# Designing a nanobody against Bgt-51729

The target is Bgt-51729, from Blumeria graminis.

Target sequence: MKFLGAASTGAITSLLLLVPAALGTQVYTCYRSQPLSKALIDDLARYATADQVYENDPGYGDRQVHKTHRFSKNKDATGSVDYLIQIVGPQNTIMVFEYSSHSWLECPLS

Starting nanobody, numbered sequentially rather than by an antibody scheme: QVQLQESGGGLVQAGGSLRLSCAASGSISSPDPMGWYRQAPGKQREFVAISILDFYSYAGSVKGRFTISRDNAKNTVYLQMNSLEPEDTAVYYCNVIKGNVEYWGQGTQVTVSA

The two are predicted to dock like this:
């Protein structure tokens, strides 16, 4: 995967294609990855726990993160794409992040 | 509706390896999560690993030592366990989630001697 291709696709393609999916088909749109379905994220969120909430996580101290789950996908023989699910706030809202360029980038739901 | 059969457990010395298998009967597909849990005597059952489609995750205590893999044509999930430690001693359970219903196997004993 080319560095510029992943960065450009995630940044530019997402902005140019801000037409969200239909209400019956929601996806999380990440910077480098293809969209992640809400059904997949709901299944993975079942494994979130409170004992892996870290100070370097996005939004630490600014919002109430109850639980997290980290999962991965191989992208080639030498690397993987890492993801973070957070369960936040009084409504237990799910947030999803992709690790890229030394930080967690939010994958908005649309 | 789904039955799970674990195999591959046994007694092994520290530093050794084992490979667990879990065969599922019934209709299981790639989006159905399949995974492994374990329970040591006197402890709560804990998550070990899960596979959904081409995604995976591991408990921190086993990452780098254990590898989950899945053969969807055989409805089977595997757990390759390397660099085993006595703390890995437990009954290992296979799990699948289908239609919001959790299915569990009967478990296979893994014992790691010092």
């Amino acid at each position: 995967m080319k560095f510029l291709g992943a960065a450009s696709t995630g940044a530019i393609t997402s902005l140019l294609l801000l037409v969200p999916a239909a209400l019956g088909t929601q996806v999380y749109t990440c910077y480098r990855s293809q969209p992640l379905s809400k059904a997949l994220i709901d299944d993975l969120a079942r494994y979130a726990t409170a004992d892996q909430v870290y100070e370097n996580d996005p939004g630490y101290g600014d919002r109430q993160v109850h639980k997290t789950h980290r999962f991965s996908k191989n992208k080639d023989a030498t690397g993987s794409v890492d993801y973070l699910i957070q369960i936040v706030g009084p409504q237990n809202t799910i947030m999803v992040f992709e690790y890229s360029s030394h930080s967690w980038l939010e994958c908005p739901l649309s | 509706q789904v039955q799970l059969q674990e195999s591959g457990g046994g007694l092994v010395q520290a530093g050794g390896s084992l490979r667990l298998s879990c065969a599922a009967s019934g209709s299981i597909s790639s989006p159905d999560p399949m995974g492994w849990y374990r329970q040591a005597p006197g402890k709560q059952r804990e998550f070990v690993a899960i596979s959904i489609l081409d995604f995976y995750s591991y408990a921190g205590s086993v990452k780098g030592r254990f590898t989950i893999s899945r053969d969807n044509a055989k409805n089977t999930v595997y757990l390759q366990m390397n660099s085993l430690e006595p703390e890995d001693t437990a009954v290992y359970y296979c799990n699948v989630i289908k239609g919001n219903v959790e299915y569990w196997g009967q478990g296979t004993q893994v014992t790691v001697s010092a």

Every structure and outcome here is a model's prediction, not an experimental result.

## D to Y at position 54

The binder's D54, in CDR2, rests against the target's K73 and forms a salt bridge with it. Changing it to Y is a probable impairment. The ring still touches K73, but the charge pairing is gone, which may explain the loss.

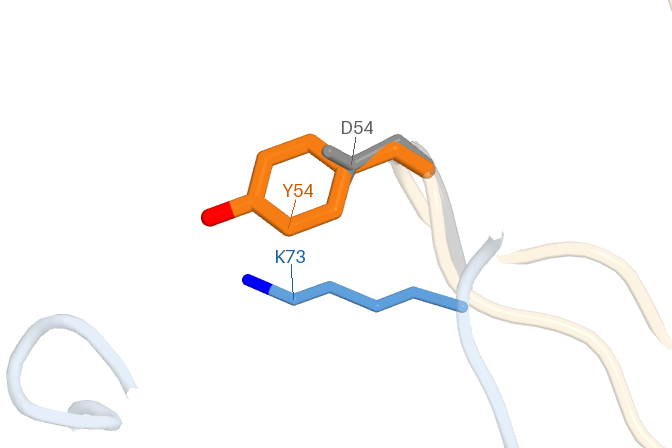
D to Y at position 54 beside K73, with the old side chain in gray, the new one in orange and the target in blue. Dashes in these pictures mark polar contacts in a single prediction; the text counts only contacts that most of the models share.

## D to E at position 54

This variant lengthens the same acidic side chain beside the target's K73 by one carbon. It is a predicted improvement on the starting sequence and becomes the working design. E54 lies against K73 without a modelled salt bridge, so the contacts alone don't explain the gain. Keeping a negative charge near the lysine, with more reach, may help.

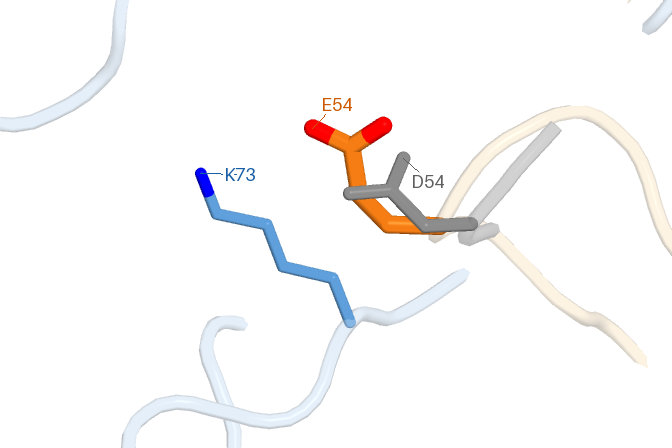
D to E at position 54, next to the target's K73.

## F to I at position 55 and Y to N at position 56

In CDR2, F55 nestles among the target's L36, L40, F71, K73 and Y83. Its neighbor Y56 lies along the target's S72, K73 and N74, hydrogen bonding to N74 and, backbone to backbone, to S72. Replacing both severely compromises predicted affinity. No reliable binding arrangement emerges, and the damage can't be assigned to either substitution alone.

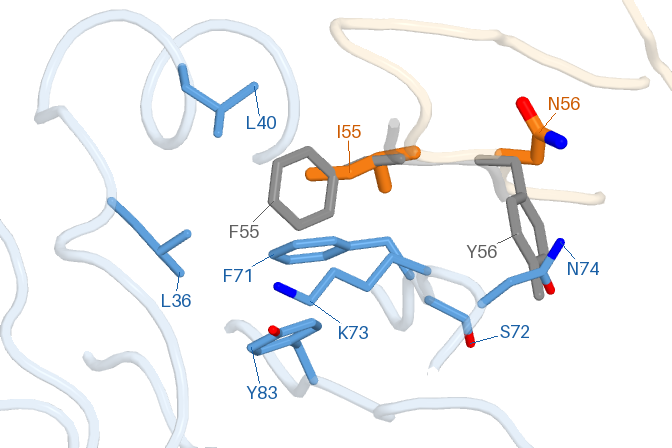
F to I at position 55 and Y to N at position 56, overlaid on the earlier design's pose near the target's L36, L40, F71 and S72 to N74.

## S to T at position 29

The binder's S29 sits in CDR1 and has no lasting contact with the target. In the predictions, T appears to be neutral, and the working design keeps S. The threonine doesn't engage the target either, so its extra methyl group presumably has little to act on.

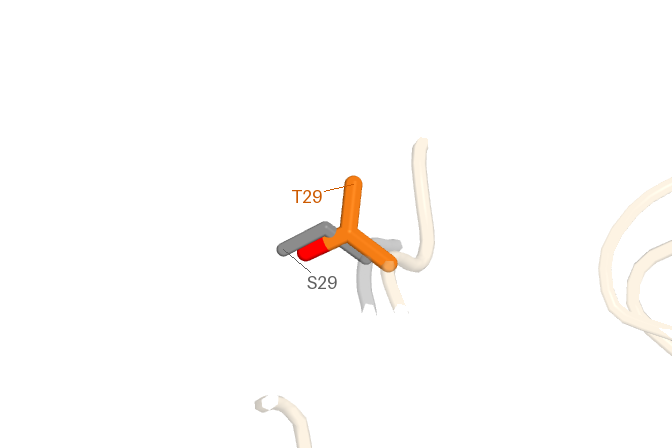
S to T at position 29, with no target residue close enough to draw.

## F to V at position 55

Here only F55 changes, giving up the ring that sits against the target's L36, L40, F71, K73 and Y83. The likely result is a large impairment. The variant has no trustworthy placement on the target. Valine is hydrophobic too, but probably too short to span the patch.

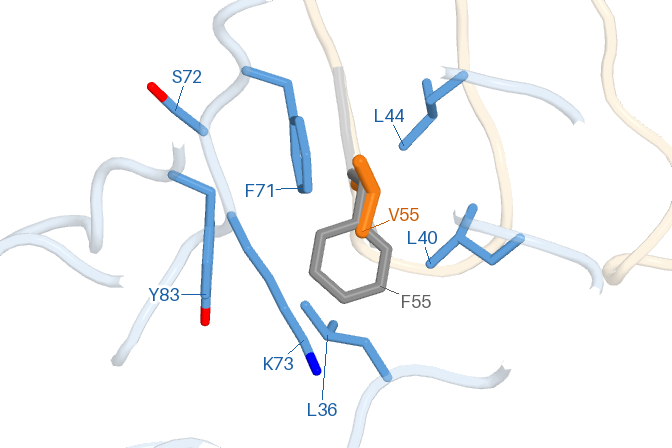
F to V at position 55, with target residues including L36, L40, F71 and Y83.

## S to G at position 57

The binder's S57, in CDR2, hydrogen bonds to the target's H69 and leans on F71. Glycine is a predicted regression from the working design. G57 only grazes the target's H69, R70 and F71. Losing the hydroxyl is the likely cost, and a more flexible backbone may add to it.

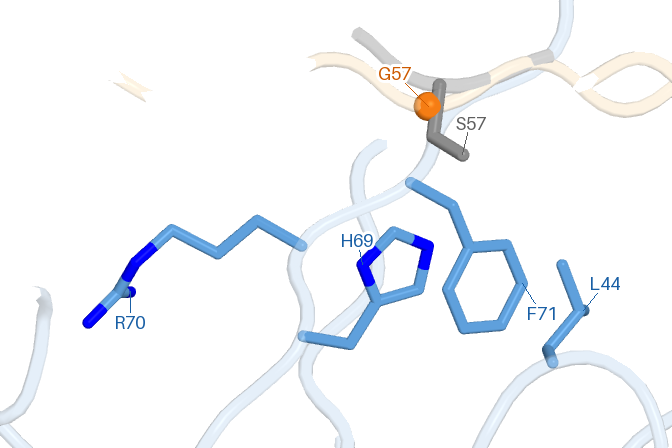
S to G at position 57, beside the target's H69, R70 and F71.

## P to A at position 31

P31 is another CDR1 residue that makes no consistent contact with the target. Alanine boosts predicted affinity and joins E54 in the working design. A31 also stays off the target, so contacts offer no explanation. Removing proline's backbone constraint might let the loop settle differently.

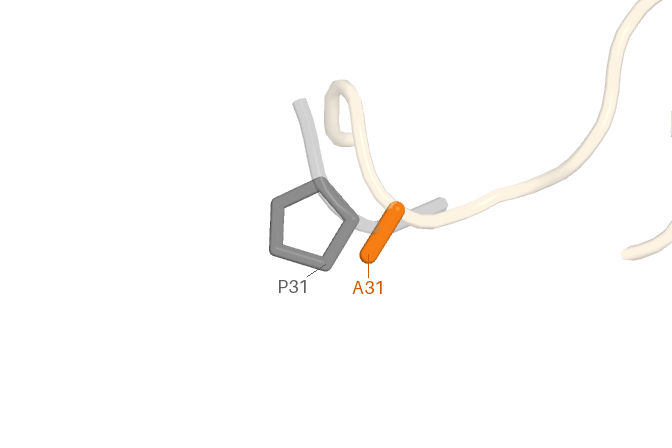
P to A at position 31, with no target residue near enough to show.

## E to T at position 54

The binder's E54 rests on the target's K73. Threonine appears to compromise modelled binding, so E stays. T54 merely brushes the target's S72 and K73. It is both shorter and uncharged, and since tyrosine also fell short here, the position seems to prefer an acid.

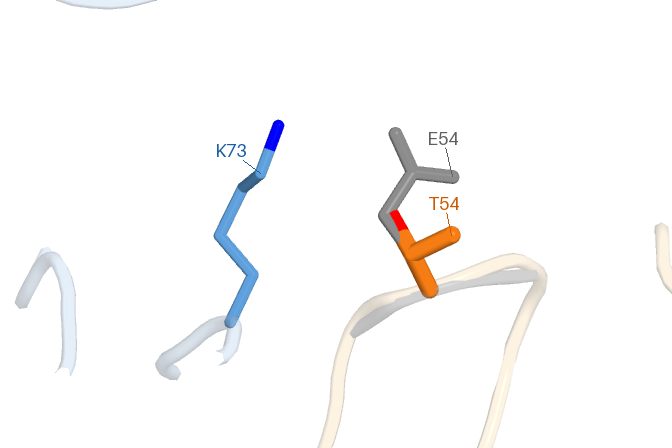
E to T at position 54, near the target's K73.

## I to Q at position 52

The binder's I52, in CDR2, presses against L40 and L44 on a helix of the target. Glutamine here is a probable impairment, and a large one.

The new side chain keeps L40, loses L44 and hydrogen bonds to the target's D43. Elsewhere, the binder's Y37 meets the target's Y47, and its E102 forms a salt bridge with R46. These additions don't compensate, probably because a polar amide is a poor partner for a leucine surface.

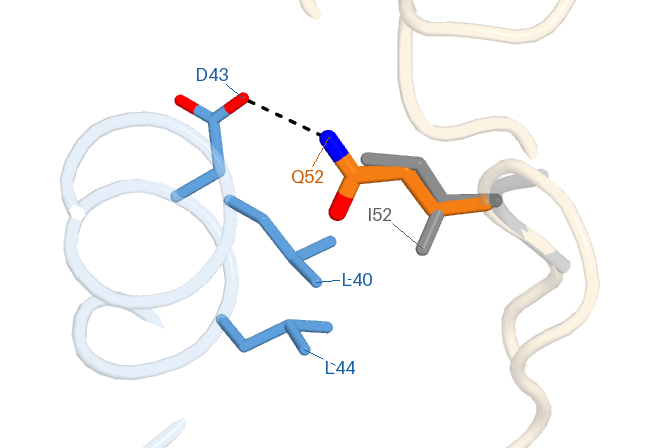
I to Q at position 52, facing the target's L40, D43 and L44.

## I to P at position 50

I50, at the start of CDR2, sits against the target's Y47. Proline is computed to be a step back from the working design. P50 still touches Y47, so the contacts don't account for the drop. Proline lacks a backbone NH and restricts the chain, which may disturb the strand leading into the loop.

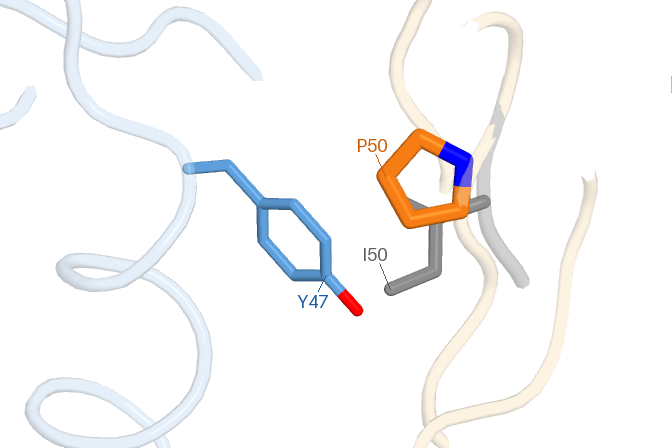
I to P at position 50, against the target's Y47.

## Y to R at position 56

The binder's Y56 covers the target's S72, K73 and N74, with hydrogen bonds to N74 and the S72 backbone. Arginine sharply reduces predicted affinity. Only the backbone bond survives, which suggests that the tyrosine side chain supplies much of the grip. A positive charge near K73 may also be unwelcome.

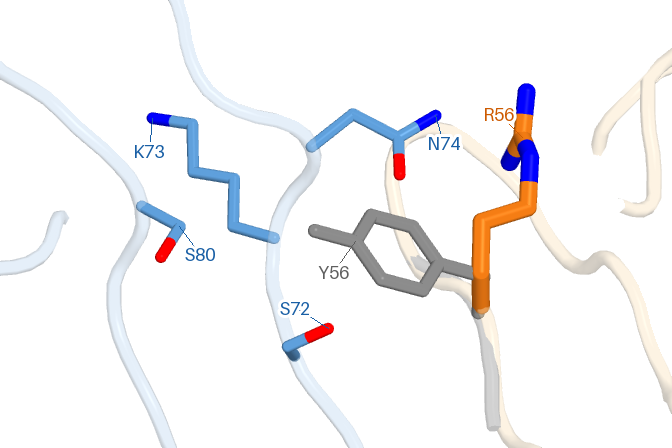
Y to R at position 56, alongside the target's S72, K73 and N74.

## I to A at position 50

This variant trims I50, which touches the target's Y47, to a methyl group. The substitution appears to boost modelled binding, and the working design now carries A31, A50 and E54.

A50 still reaches Y47. The binder's framework residue Y37 now meets it too, and P33 in CDR1 comes against the target's D43. A smaller side chain plausibly lets the surfaces close up, without the backbone strain that proline may bring.

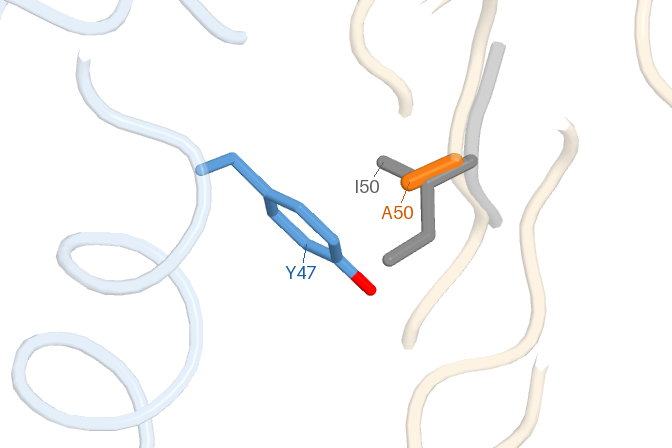
I to A at position 50, next to the target's Y47.

## A to G at position 50 and Y to N at position 56

The binder's A50 touches the target's Y47, while Y56 lies along S72 to N74. Changing both is a probable major impairment. G50 has no dependable contact with the target. N56 preserves the hydrogen bonds to S72 and N74 but not the ring's packing. Lost surface contact at either position, or both, could be responsible.

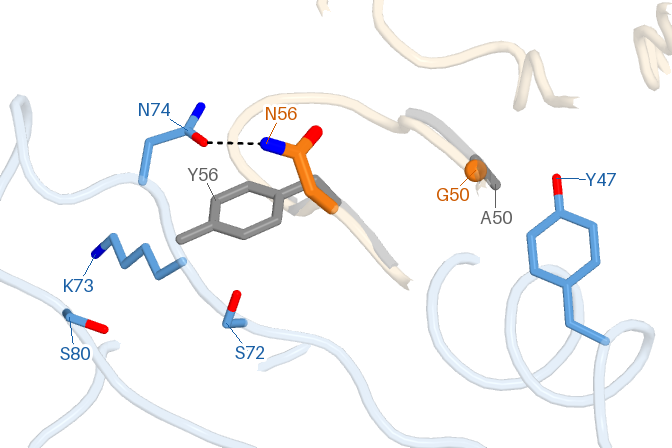
A to G at position 50 and Y to N at position 56, with the target's Y47, S72, K73 and N74.

## F to W at position 55

A larger ring system replaces the binder's F55 among the target's L36, L40, F71, K73 and Y83. The prediction is a steep regression from the working design. W55 retains the other partners but loses Y83. The indole is probably too bulky to sit as phenylalanine does, so aromatic character alone seems insufficient.

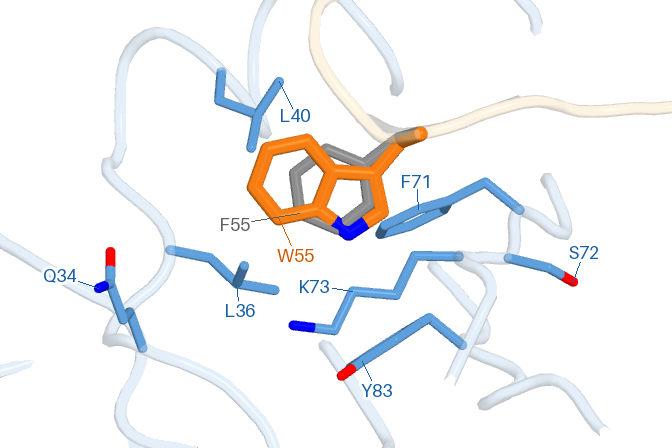
F to W at position 55, among target residues including L36, L40, F71, K73 and Y83.

## F to Y at position 55

This substitution adds a hydroxyl to the binder's F55, in the same patch between the target's leucines and F71, K73 and Y83. It leaves predicted affinity about the same, and F is kept. Y55 reproduces the phenylalanine's contacts, including Y83. With valine and tryptophan both faring badly, a six-membered aromatic ring looks like the shape this site accepts.

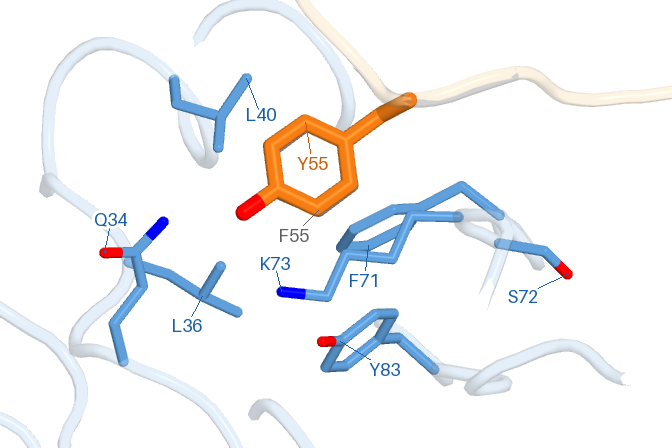
F to Y at position 55, with the target's L36, L40, F71, K73 and Y83 around it.

## Y to V at position 56

Valine takes the place of the binder's Y56, whose side chain lies over the target's S72 to N74 and hydrogen bonds to N74. In the model, this appears to compromise binding badly. As with arginine, only the backbone bond to S72 remains. A short, branched side chain probably can't cover the strand, and this one has no polar group to offer N74.

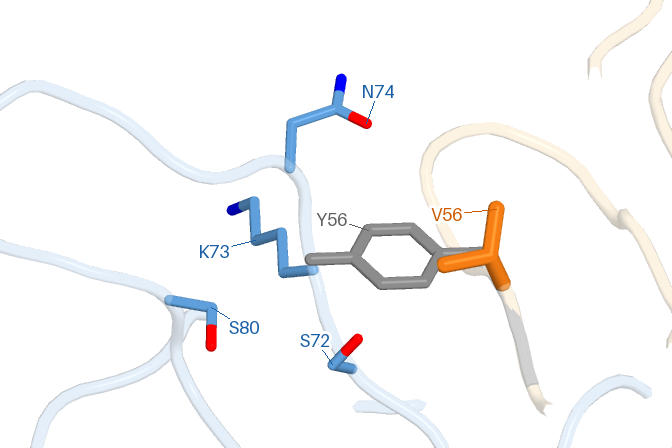
Y to V at position 56, by the target's S72, K73 and N74.

## I to V at position 52 and E to Q at position 102

The binder's I52 contacts the target's L40 and L44. In the working design, E102 in CDR3 forms a salt bridge with the target's R46. Together, the substitutions are a probable improvement, and both are carried forward.

V52 holds on to both leucines, as glutamine did not. Q102 makes only glancing contact with R46, and the binder's S57 no longer packs against H69. The contacts don't explain the gain, and neither substitution can take the credit alone, though the salt bridge looks dispensable here.

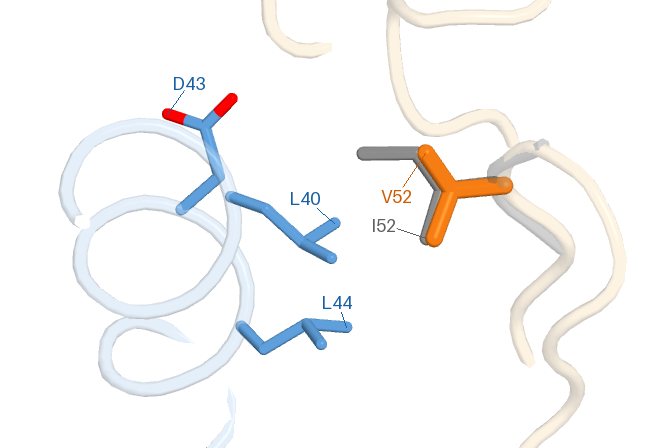
I to V at position 52, facing the target's L40, D43 and L44.

## F to K at position 55 and Y to F at position 56

The binder's F55 fills the patch around the target's L36, L40 and F71, and Y56 hydrogen bonds to S72 and N74. This pair of substitutions is a large predicted regression from the working design, with no credible binding arrangement. A charge in a mostly hydrophobic site is a plausible cause, but position 56 also loses its hydroxyl, and the effects can't be separated.

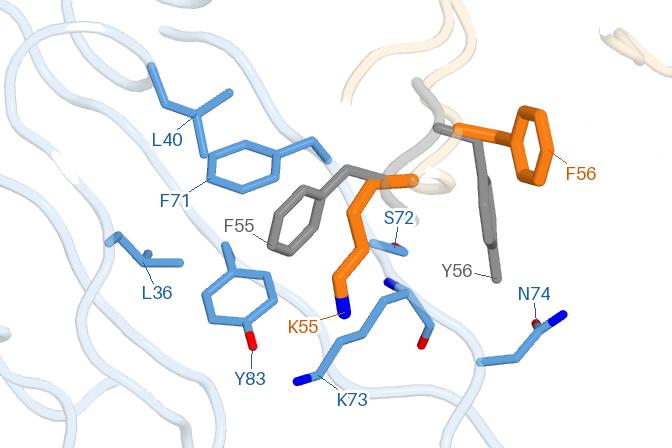
F to K at position 55 and Y to F at position 56, overlaid on the earlier design's pose near the target's L36, L40, F71 and S72 to N74.

## What the predictions favor against Bgt-51729

The best design carries A31, A50, V52, E54 and Q102. It is predicted to bind far better than the starting nanobody, and its interface is modelled with confidence.

Final sequence: QVQLQESGGGLVQAGGSLRLSCAASGSISSADPMGWYRQAPGKQREFVAASVLEFYSYAGSVKGRFTISRDNAKNTVYLQMNSLEPEDTAVYYCNVIKGNVQYWGQGTQVTVSA

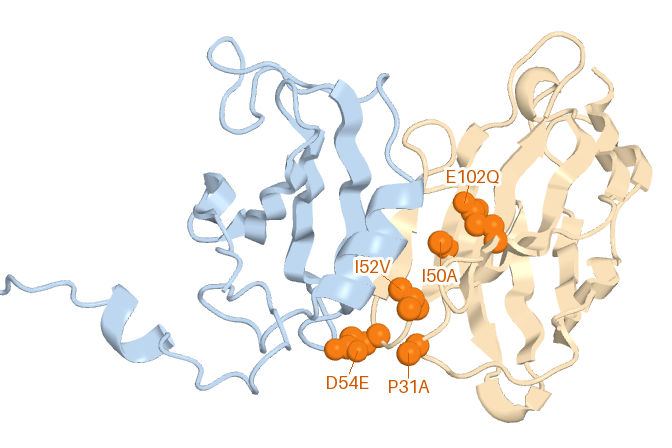
The final complex, with the target in pale blue, the binder in pale orange and the side chains that differ from the start as orange spheres.

The predictions put CDR2 at the heart of the interface. They favor F, or about equally Y, at binder position 55, against the target's L36, L40, F71, K73 and Y83. Position 56 favors tyrosine, which adds packing and an N74 hydrogen bond to the backbone pairing with the target's S72. Serine at 57 supplies a hydrogen bond to the target's H69. Position 54 favors an acid, especially E, which in the final design lies against the target's K73 and hydrogen bonds to Q34.

Along the target's helix, compact hydrophobic residues do well: V or I at binder position 52 against L40 and L44, and A at 50 against Y47. The binder's P33, Y37, F47 and I97 also gather around the target's Y47, with I97 reaching D43 and R46, though none of these was varied. Away from the interface, alanine is preferred to proline at binder position 31.

The models argue against V or W at 55, R or V at 56, Q at 52, P at 50, G at 57, and Y or T at 54. Above all, they favor keeping the paired aromatic rings at 55 and 56 and a snug hydrophobic fit beside them, even over gaining new polar contacts.